# An antibody against a DUF1858 domain protein

A lysine near the start of the target chain lies cradled between acidic and greasy antibody side chains. It belongs to a DUF1858 domain-containing protein from Magnetococcales, which offers this antibody Fv both a lysine-rich tail and a helical surface. All structures and binding effects here are predicted by computation, and none is an experimental result.

Target sequence: MSDKPKQKSVSQLMEAYPGLEEALAKRGIECASCLASQVDTLGDVVRMYNIDAAGLLQEVEGLSAEEAGLPG

Starting antibody: VH: QVQLVQSGAEVKKPGASVKLSCKASGFTKTLPEDSWVRQAPGQGLEWMGEILPATGSTNYAQKFQGRVTITADTSTSTAYMELSSLRSEDTAVYYCARLEETLAQILYNKGPGYFASWGQGTLVTVSS VL: DIQMTQSPSSLSASVGDKVTITCHASQGIDNDLAWYQQKPGKAPKPLIYAASTLESGVPSRFSGGGSGADYTLTISSLQPEDFATYYCQQDWDDPVTFGQGTKVEIK

Predicted structure:
Amino acid sequence: MSDKPKQKSVSQLMEAYPGLEEALAKRGIECASCLASQVDTLGDVVRMYNIDAAGLLQEVEGLSAEEAGLPG
Amino acid sequence: QVQLVQSGAEVKKPGASVKLSCKASGFTKTLPEDSWVRQAPGQGLEWMGEILPATGSTNYAQKFQGRVTITADTSTSTAYMELSSLRSEDTAVYYCARLEETLAQILYNKGPGYFASWGQGTLVTVSS
Amino acid sequence: DIQMTQSPSSLSASVGDKVTITCHASQGIDNDLAWYQQKPGKAPKPLIYAASTLESGVPSRFSGGGSGADYTLTISSLQPEDFATYYCQQDWDDPVTFGQGTKVEIK
Repeated sequence: MSDKPKQKSVSQLMEAYPGLEEALAKRGIECASCLASQVDTLGDVVRMYNIDAAGLLQEVEGLSAEEAGLPG
Repeated sequence: QVQLVQSGAEVKKPGASVKLSCKASGFTKTLPEDSWVRQAPGQGLEWMGEILPATGSTNYAQKFQGRVTITADTSTSTAYMELSSLRSEDTAVYYCARLEETLAQILYNKGPGYFASWGQGTLVTVSS
Repeated sequence: DIQMTQSPSSLSASVGDKVTITCHASQGIDNDLAWYQQKPGKAPKPLIYAASTLESGVPSRFSGGGSGADYTLTISSLQPEDFATYYCQQDWDDPVTFGQGTKVEIK
């Protein structure tokens, strides 16, 4: 993952993508009560909790990892 | 493809305010982010600020903090930029520009941080 | 703020020449760099993003390169329609910043 200083927080993304919060909850991430979600990036959460990134993206956006140019 | 159509040219006196509009049309599966970029005559491009229309979250260049307000109306697919306390050096062409990222691009930070779509520009002239 | 410095500020070249424009960022930006073409009276047009990826519909004579803090735009064989001003732009950190521009004049 990148160390880019400018990134959207998980909280911002959950507000923009209503299905993301539910998809994370299915994977054991209860971010409604998580104070860190205000500052953590989605990449941080995916990495920290070893989430299947391709599966998450498919569920929320319908994009495969290949369409997004992600490693298999 | 997204098309951005801006409101018409404005002539203002120093001390006034101006509010410009930018209407988006077209269809994408991405998360749009709208910016305002201005260009004074014979000068380069200057980023003023941005809005994430889905949340209303804004970010402004320090130079414009306190004078610029960017808003969005998702029901009409229109972003607005208001600049107050105008002075002659605010004379410029004002562009709206749209950056779009997929969730995958955001997740892996592989997204292009670039403006794929630009409005036609709006000339604002500030003169006494 | 990340300062973007283009070189040269202007150049003159003949049709068919290879043209190279450089863009230096005041810190590394990990390929978060775009190039735009702007003709008088028109909005900027994206050419290249992610340092080296061509925008759809951009002729293959345009290419981008570089990494870290130093990037290039190359036009392999200059055409009459390439007479324009070119800008680089970073989106690595807020605020978004542009280079000062490079004016390409055709002899």

Antibody residues carry H: for the heavy chain or L: for the light chain, and unprefixed residues are the target's. Numbering is sequential along each chain. Each mutant is compared with the parent, the best design so far.

## The heavy CDR3 and the helices

What happens when H:Leu103Tyr is combined with L:Asp32Thr? H:Leu103 nestles among Leu13, Tyr17, Leu42, Leu57, Val60 and Glu61, with a backbone hydrogen bond to Glu61, while L:Asp32 forms a salt bridge with Lys4. The mutant ranks worse. No reliable pose emerges, and either a crowded pocket or a missing charge could be responsible.

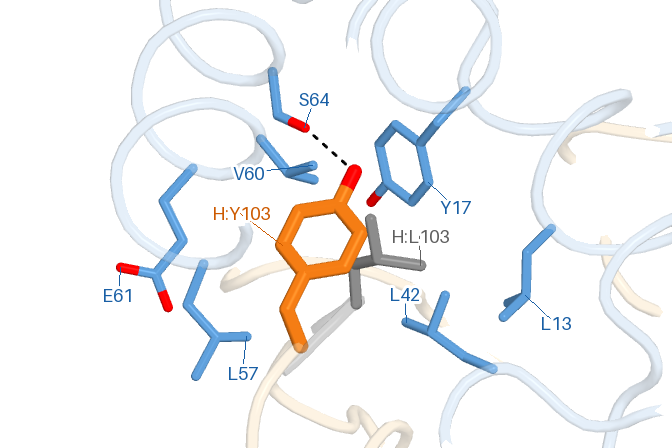
H:Leu103Tyr near Leu13, Tyr17, Leu42 and Leu57, with the old side chain gray, the new one orange and target residues blue. Here and below, any dashes link polar atoms that lie close in one sampled model; the description keeps to bonds found in a majority of the models.

How does H:Leu103Arg fare alone, replacing the same enclosed leucine? It is predicted to weaken binding. The pose is again uncertain, but a long, charged side chain is probably a poor match for mostly hydrophobic surroundings.

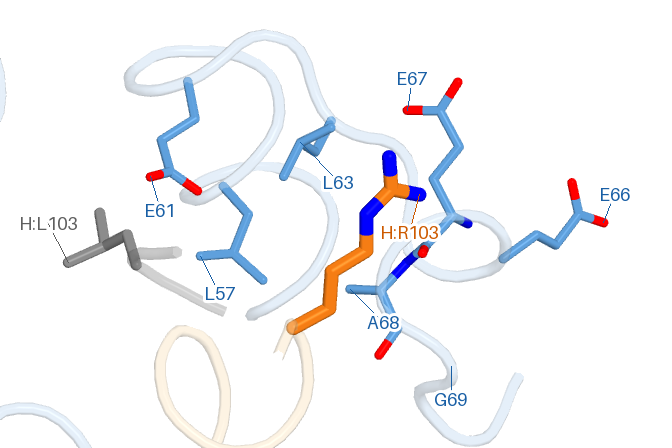
H:Leu103Arg laid onto the parent's pose, with Leu57, Glu61 and Leu63.

## The light chain and the lysine-rich tail

What do L:Asp91Arg and L:Asp93Glu do together? L:Asp91 makes a salt bridge with Lys6 and a backbone hydrogen bond to Lys4, and L:Asp93 rests against Pro5. The modelled interface improves, and this mutant becomes the parent.

The glutamate still touches Pro5. The arginine keeps the backbone bond and lies along Lys6, although its charge is close to Lys4, Lys6 and Lys8. Meanwhile H:Glu50 gains a salt bridge with Lys6, L:Trp92 a backbone hydrogen bond with Lys6, and H:Ser57 a hydrogen bond to Gln12. These gains may outweigh the repulsion, but neither swap can be credited separately.

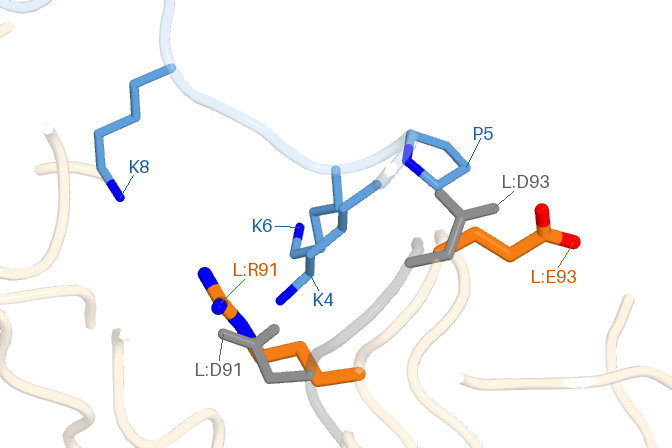
L:Asp91Arg and L:Asp93Glu beside Lys4, Pro5, Lys6 and Lys8.

What follows from L:Asp94Asn, which neutralizes a residue that touches Lys6 and pairs with its charge? The swap is predicted to be harmful. The asparagine contacts Asp3 and Pro5 instead, bonding to Asp3 backbone to backbone. Lys6 trades H:Glu50 for L:Asp32, and the hydrogen bonds to Gln12 and Ser2 vanish. In this parent, the tail seems to settle into a less favorable arrangement.

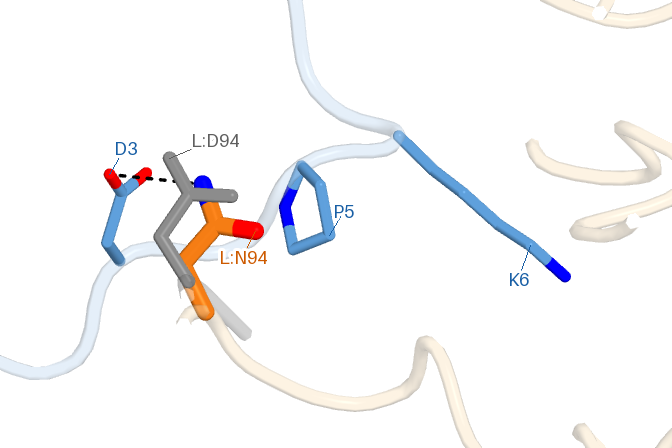
L:Asp94Asn with Asp3, Pro5 and Lys6.

What does L:Asp32Tyr do in place of the salt bridge to Lys4? The modelled interface deteriorates. The ring reaches Pro5, but H:Asn109 loses its hold on Ser2 and Lys4. A contact with proline apparently cannot replace the charge pair that helps position the tail.

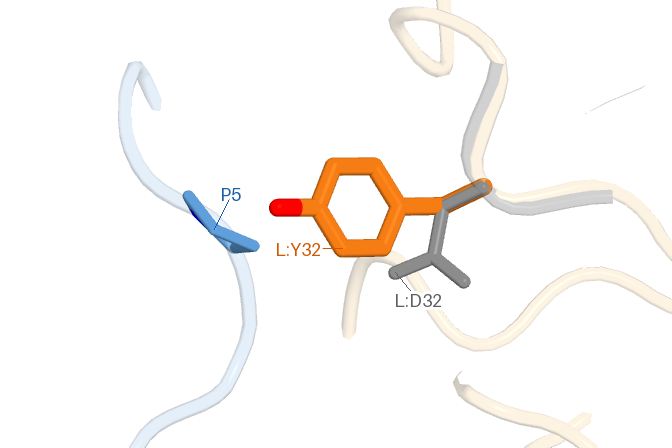
L:Asp32Tyr near Pro5, with the parent laid onto the mutant's pose.

## Across the heavy loops and their border with the light chain

H:Ala104 touches Leu57, so what comes of enlarging it through H:Ala104Leu? The mutant ranks far worse. The leucine still touches only Leu57. Although H:Tyr108 gains contact with Ala53, H:Leu103 loses Leu13 and H:Asn109 loses its bond to Ser2. The extra bulk probably unseats the loop.

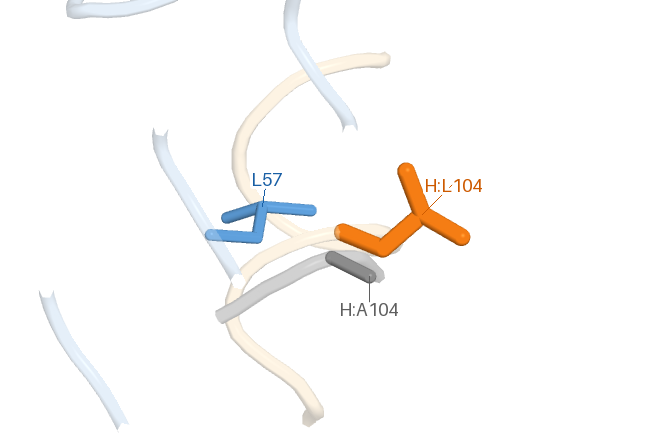
H:Ala104Leu beside Leu57.

What is the effect of H:Lys29Leu with H:Ser57Pro? The lysine has no consistent target contact, whereas the serine hydrogen-bonds to Gln12. The pair is predicted to be strongly deleterious. The leucine only grazes Tyr17 and Glu61, and the proline merely brushes Gln12. H:Leu31 gains a backbone bond to Tyr17, but H:Leu52 leaves Lys8, H:Ala54 leaves Ala16 and H:Asn109 leaves Lys4. Proline may distort heavy CDR2, though the swaps are not tested apart.

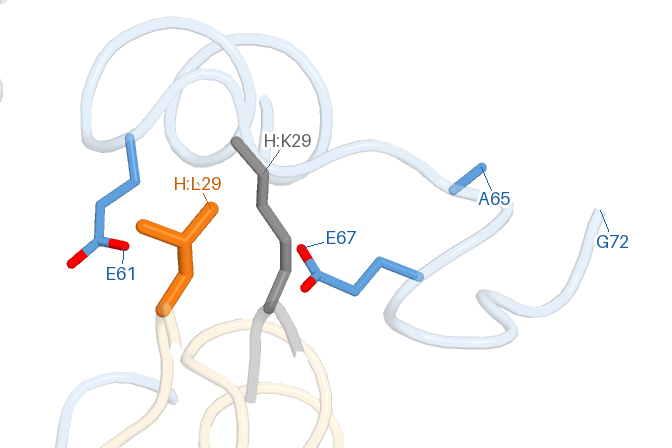
H:Lys29Leu with Glu61, Ala65, Glu67 and Gly72.

How do H:Asn109Gly, L:Glu93Asp and L:Asp94Asn behave as a set? H:Asn109 bonds to Ser2 and touches Lys4, L:Glu93 meets Pro5, and L:Asp94 pairs with Lys6. The combination is predicted to be neutral, so the parent stays. Glycine retains only a faint contact with Ser2, L:Asp93 keeps Pro5, and L:Asn94 now hydrogen-bonds to Lys6. The swaps may each matter little here, or their effects may cancel.

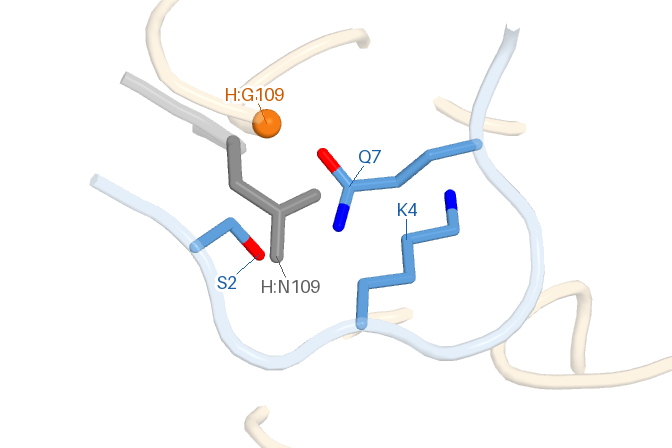
H:Asn109Gly near Ser2, Lys4 and Gln7.

H:Thr55, in heavy CDR2, lies against Glu15; what does H:Thr55Val change? It is predicted to strengthen binding and is carried forward. Valine touches Gln12 as well as Glu15, and H:Tyr108 gains Ala53, while H:Glu33 loses its close packing with Lys8. Exchanging a hydroxyl for a methyl preserves the shape and probably suits the carbon-rich stems of these helix side chains.

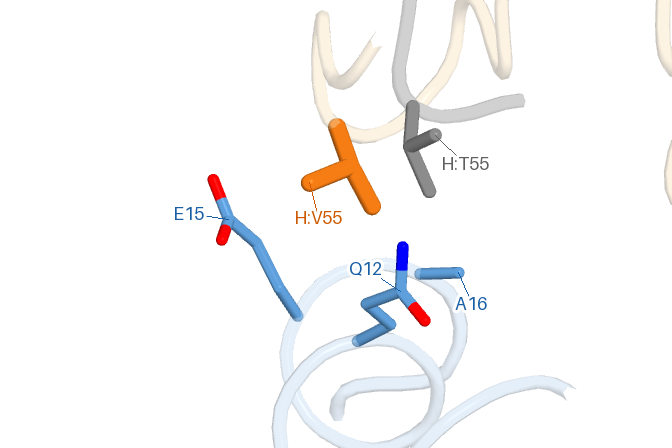
H:Thr55Val beside Gln12, Glu15 and Ala16.

What about H:Ala116Pro, at a heavy CDR3 position with no lasting target contact? It ranks about the same and is not kept. Proline also stays away from the target, and the backbone bond between L:Trp92 and Lys6 disappears without an evident cost.

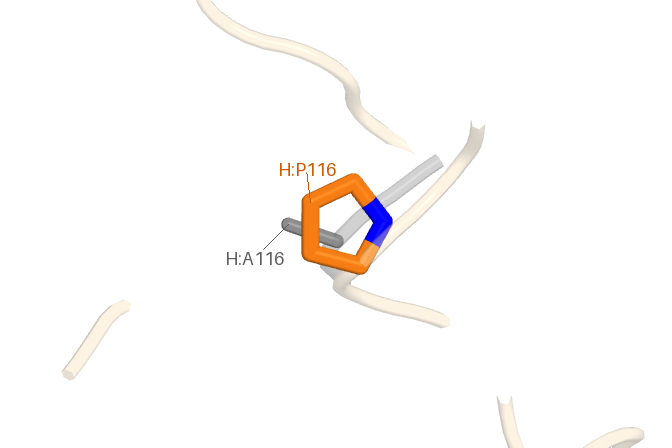
H:Ala116Pro, with no target residue close enough to draw.

What does H:Val55Arg do where valine meets Gln12 and Glu15? The modelled interface deteriorates sharply. Arginine could in principle pair with Glu15, but no trustworthy pose is found. Taken with threonine and valine, this suggests a site suited to a compact side chain.

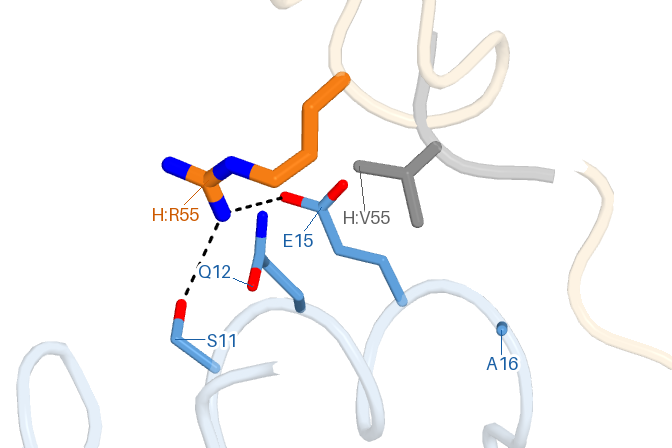
H:Val55Arg with Ser11, Gln12, Glu15 and Ala16.

## The two CDR3 loops

How does H:Thr102Ser fare alongside L:Trp92Tyr? The threonine touches Leu63 and Ala68 and hydrogen-bonds to the Ala68 backbone. The tryptophan covers Asp3, Lys4 and Pro5, with a backbone bond to Lys6. The mutant ranks worse. Serine loses the threonine's contacts and only skims Tyr17 and Glu61, while tyrosine keeps just Lys4 and Pro5. H:Ala104 also loses Leu70, and L:Arg91 its bond to Lys4. Either smaller side chain could account for the decline.

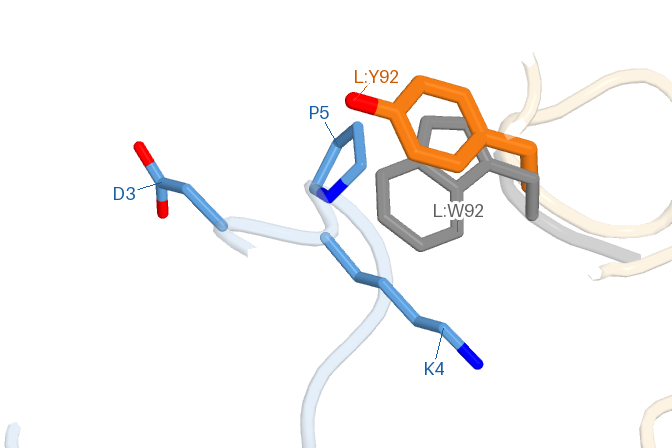
L:Trp92Tyr beside Asp3, Lys4 and Pro5.

What happens when L:Trp92Phe alone replaces that same tryptophan? The swap is predicted to weaken binding. Like tyrosine, phenylalanine keeps Lys4 and Pro5 but lacks the Asp3 contact and the bond to Lys6. Farther away, H:Leu103 loses Glu61 and H:Ala104 loses Leu70, and new contacts such as H:Phe27 with Leu70 do not compensate. The broader indole ring seems to support the tail better.

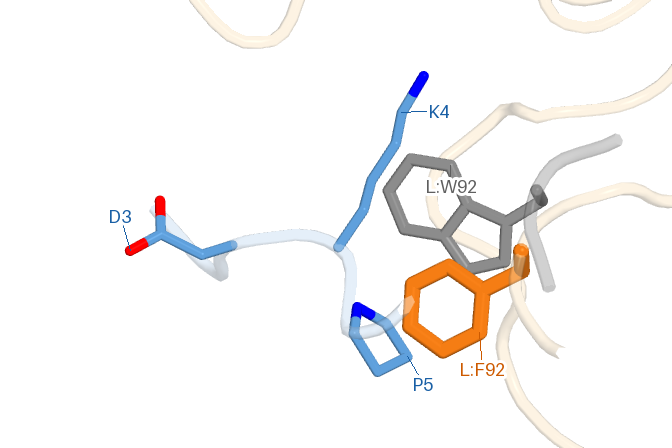
L:Trp92Phe beside Asp3, Lys4 and Pro5.

What results from combining H:Ala116Pro, L:Glu93Asp and L:Asp94Asn? In the parent, the alanine is away from the target, the glutamate touches Pro5 and the aspartate pairs with Lys6. The set is predicted to be beneficial and becomes the new parent.

Proline still makes no steady contact, L:Asp93 keeps Pro5, and L:Asn94 touches and hydrogen-bonds to Lys6. The contacts do not explain the gain. Proline alone is neutral and the asparagine alone ranks worse in an earlier parent, so the benefit seems to depend on context.

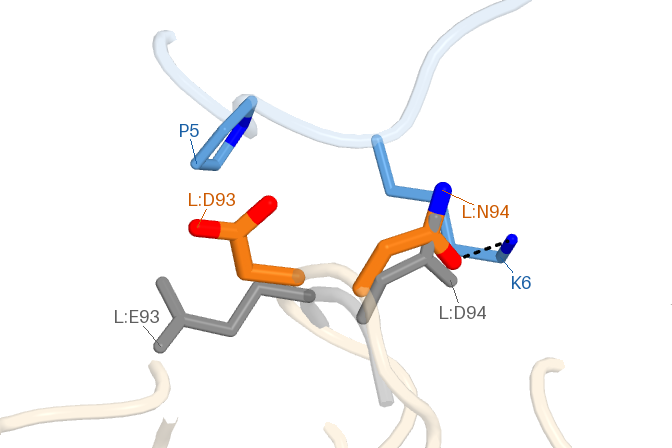
L:Glu93Asp and L:Asp94Asn with Pro5 and Lys6.

H:Ile106 leans on Leu13; what does H:Ile106Phe bring? The mutant ranks far worse. The new residue keeps Leu13, reaches Lys8 and forms a backbone bond with Gly43, and H:Leu107 gains Leu56. However, H:Leu31 loses Lys8, H:Val55 loses Ala16, and the salt bridge from H:Glu50 to Lys6 breaks. The ring probably makes room for itself at the expense of established contacts.

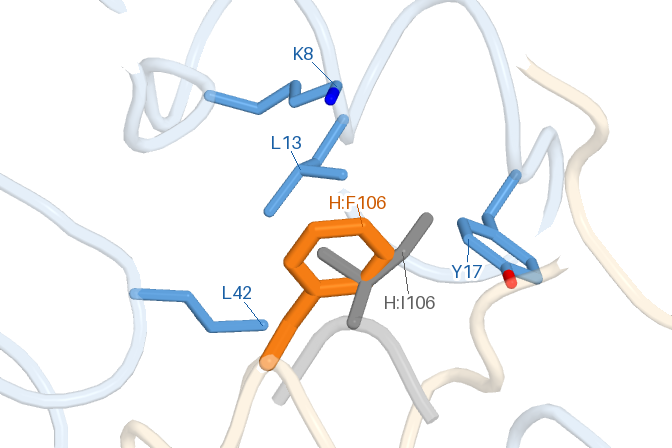
H:Ile106Phe among Lys8, Leu13, Tyr17 and Leu42.

What does H:Thr102Ile do to a residue that touches Leu63 and bonds to the Ala68 backbone? It is predicted to be very harmful. Isoleucine touches Ala68 but has no hydroxyl to bond with it, and H:Gln105 loses its contact and hydrogen bond with Gly69. Since serine also lacks the Ala68 bond in its double mutant, the position may need both threonine's hydroxyl and its methyl.

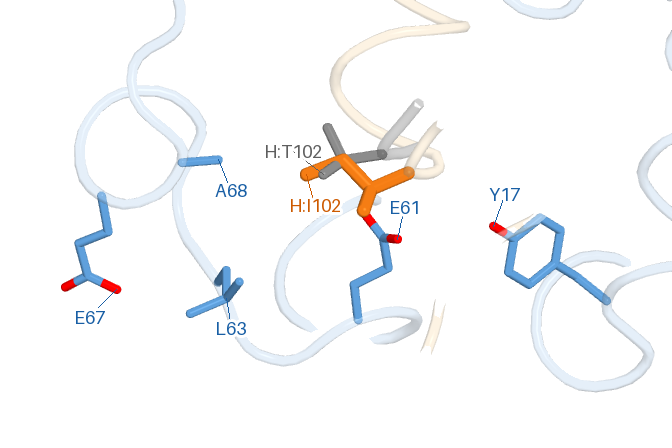
H:Thr102Ile with Tyr17, Glu61, Leu63 and Ala68.

How do H:Lys29Arg and H:Leu103Tyr act together? The lysine now lightly brushes Glu61 and Leu63, and the leucine fills its pocket beside Leu13, Leu42 and Leu57. The pair is predicted to weaken binding greatly. The pose shifts, with arginine touching Ala65 and making a backbone bond to Ser64. Tyrosine meets Tyr17, Leu20, Val60 and Ser64 but misses all of the original pocket leucines. H:Leu31 also loses Lys8 and Ala16, and H:Val55 loses Gln12. A poor fit for the ring is plausible, although tyrosine is never tested alone.

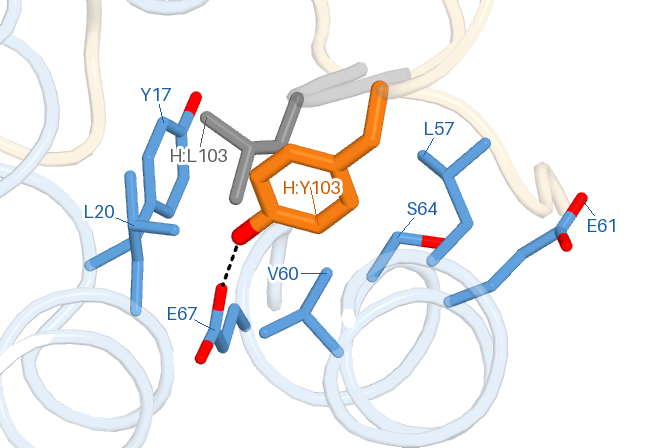
H:Leu103Tyr with Tyr17, Leu20, Leu57, Val60 and Ser64.

## The whole interface

The best design carries H:Thr55Val, H:Ala116Pro, L:Asp91Arg and L:Asp94Asn, with L:Asp93 restored. It ranks far better than the start, and its interface is predicted with confidence.

Final antibody: VH: QVQLVQSGAEVKKPGASVKLSCKASGFTKTLPEDSWVRQAPGQGLEWMGEILPAVGSTNYAQKFQGRVTITADTSTSTAYMELSSLRSEDTAVYYCARLEETLAQILYNKGPGYFPSWGQGTLVTVSS VL: DIQMTQSPSSLSASVGDKVTITCHASQGIDNDLAWYQQKPGKAPKPLIYAASTLESGVPSRFSGGGSGADYTLTISSLQPEDFATYYCQQRWDNPVTFGQGTKVEIK

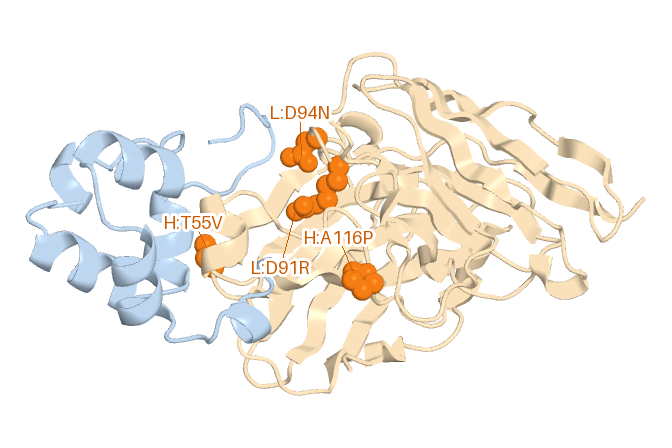
The final complex, with the target pale blue, the antibody pale orange and side chains that differ from the start as orange spheres.

On the helices, the predictions favor aliphatic side chains of closely matched size: H:Leu103 in the hydrophobic pocket, small H:Ala104 by Leu57, H:Ile106 on Leu13, and compact H:Val55 against Gln12, Glu15 and Ala16. H:Leu107, never varied, extends this surface to Leu42, Val46 and Ala53. At the edge, H:Thr102 supplies a hydroxyl for the Ala68 backbone.

Along the tail, they favor the broad ring of L:Trp92 and an acid at L:Asp32 for Lys4. H:Glu50 pairs with Lys6, and H:Glu33 and H:Glu101 pair with Lys8. Not every neighbor of a lysine needs to be acidic, since L:Arg91 and L:Asn94 serve well in the combinations that introduce them.

The predictions argue against added bulk at H:Ala104 or H:Ile106, arginine at H:Leu103 or H:Val55, a purely greasy replacement for H:Thr102, a smaller ring at L:Trp92, and loss of the charge at L:Asp32. A new local contact counts for little in these models when it loosens the rest of the interface.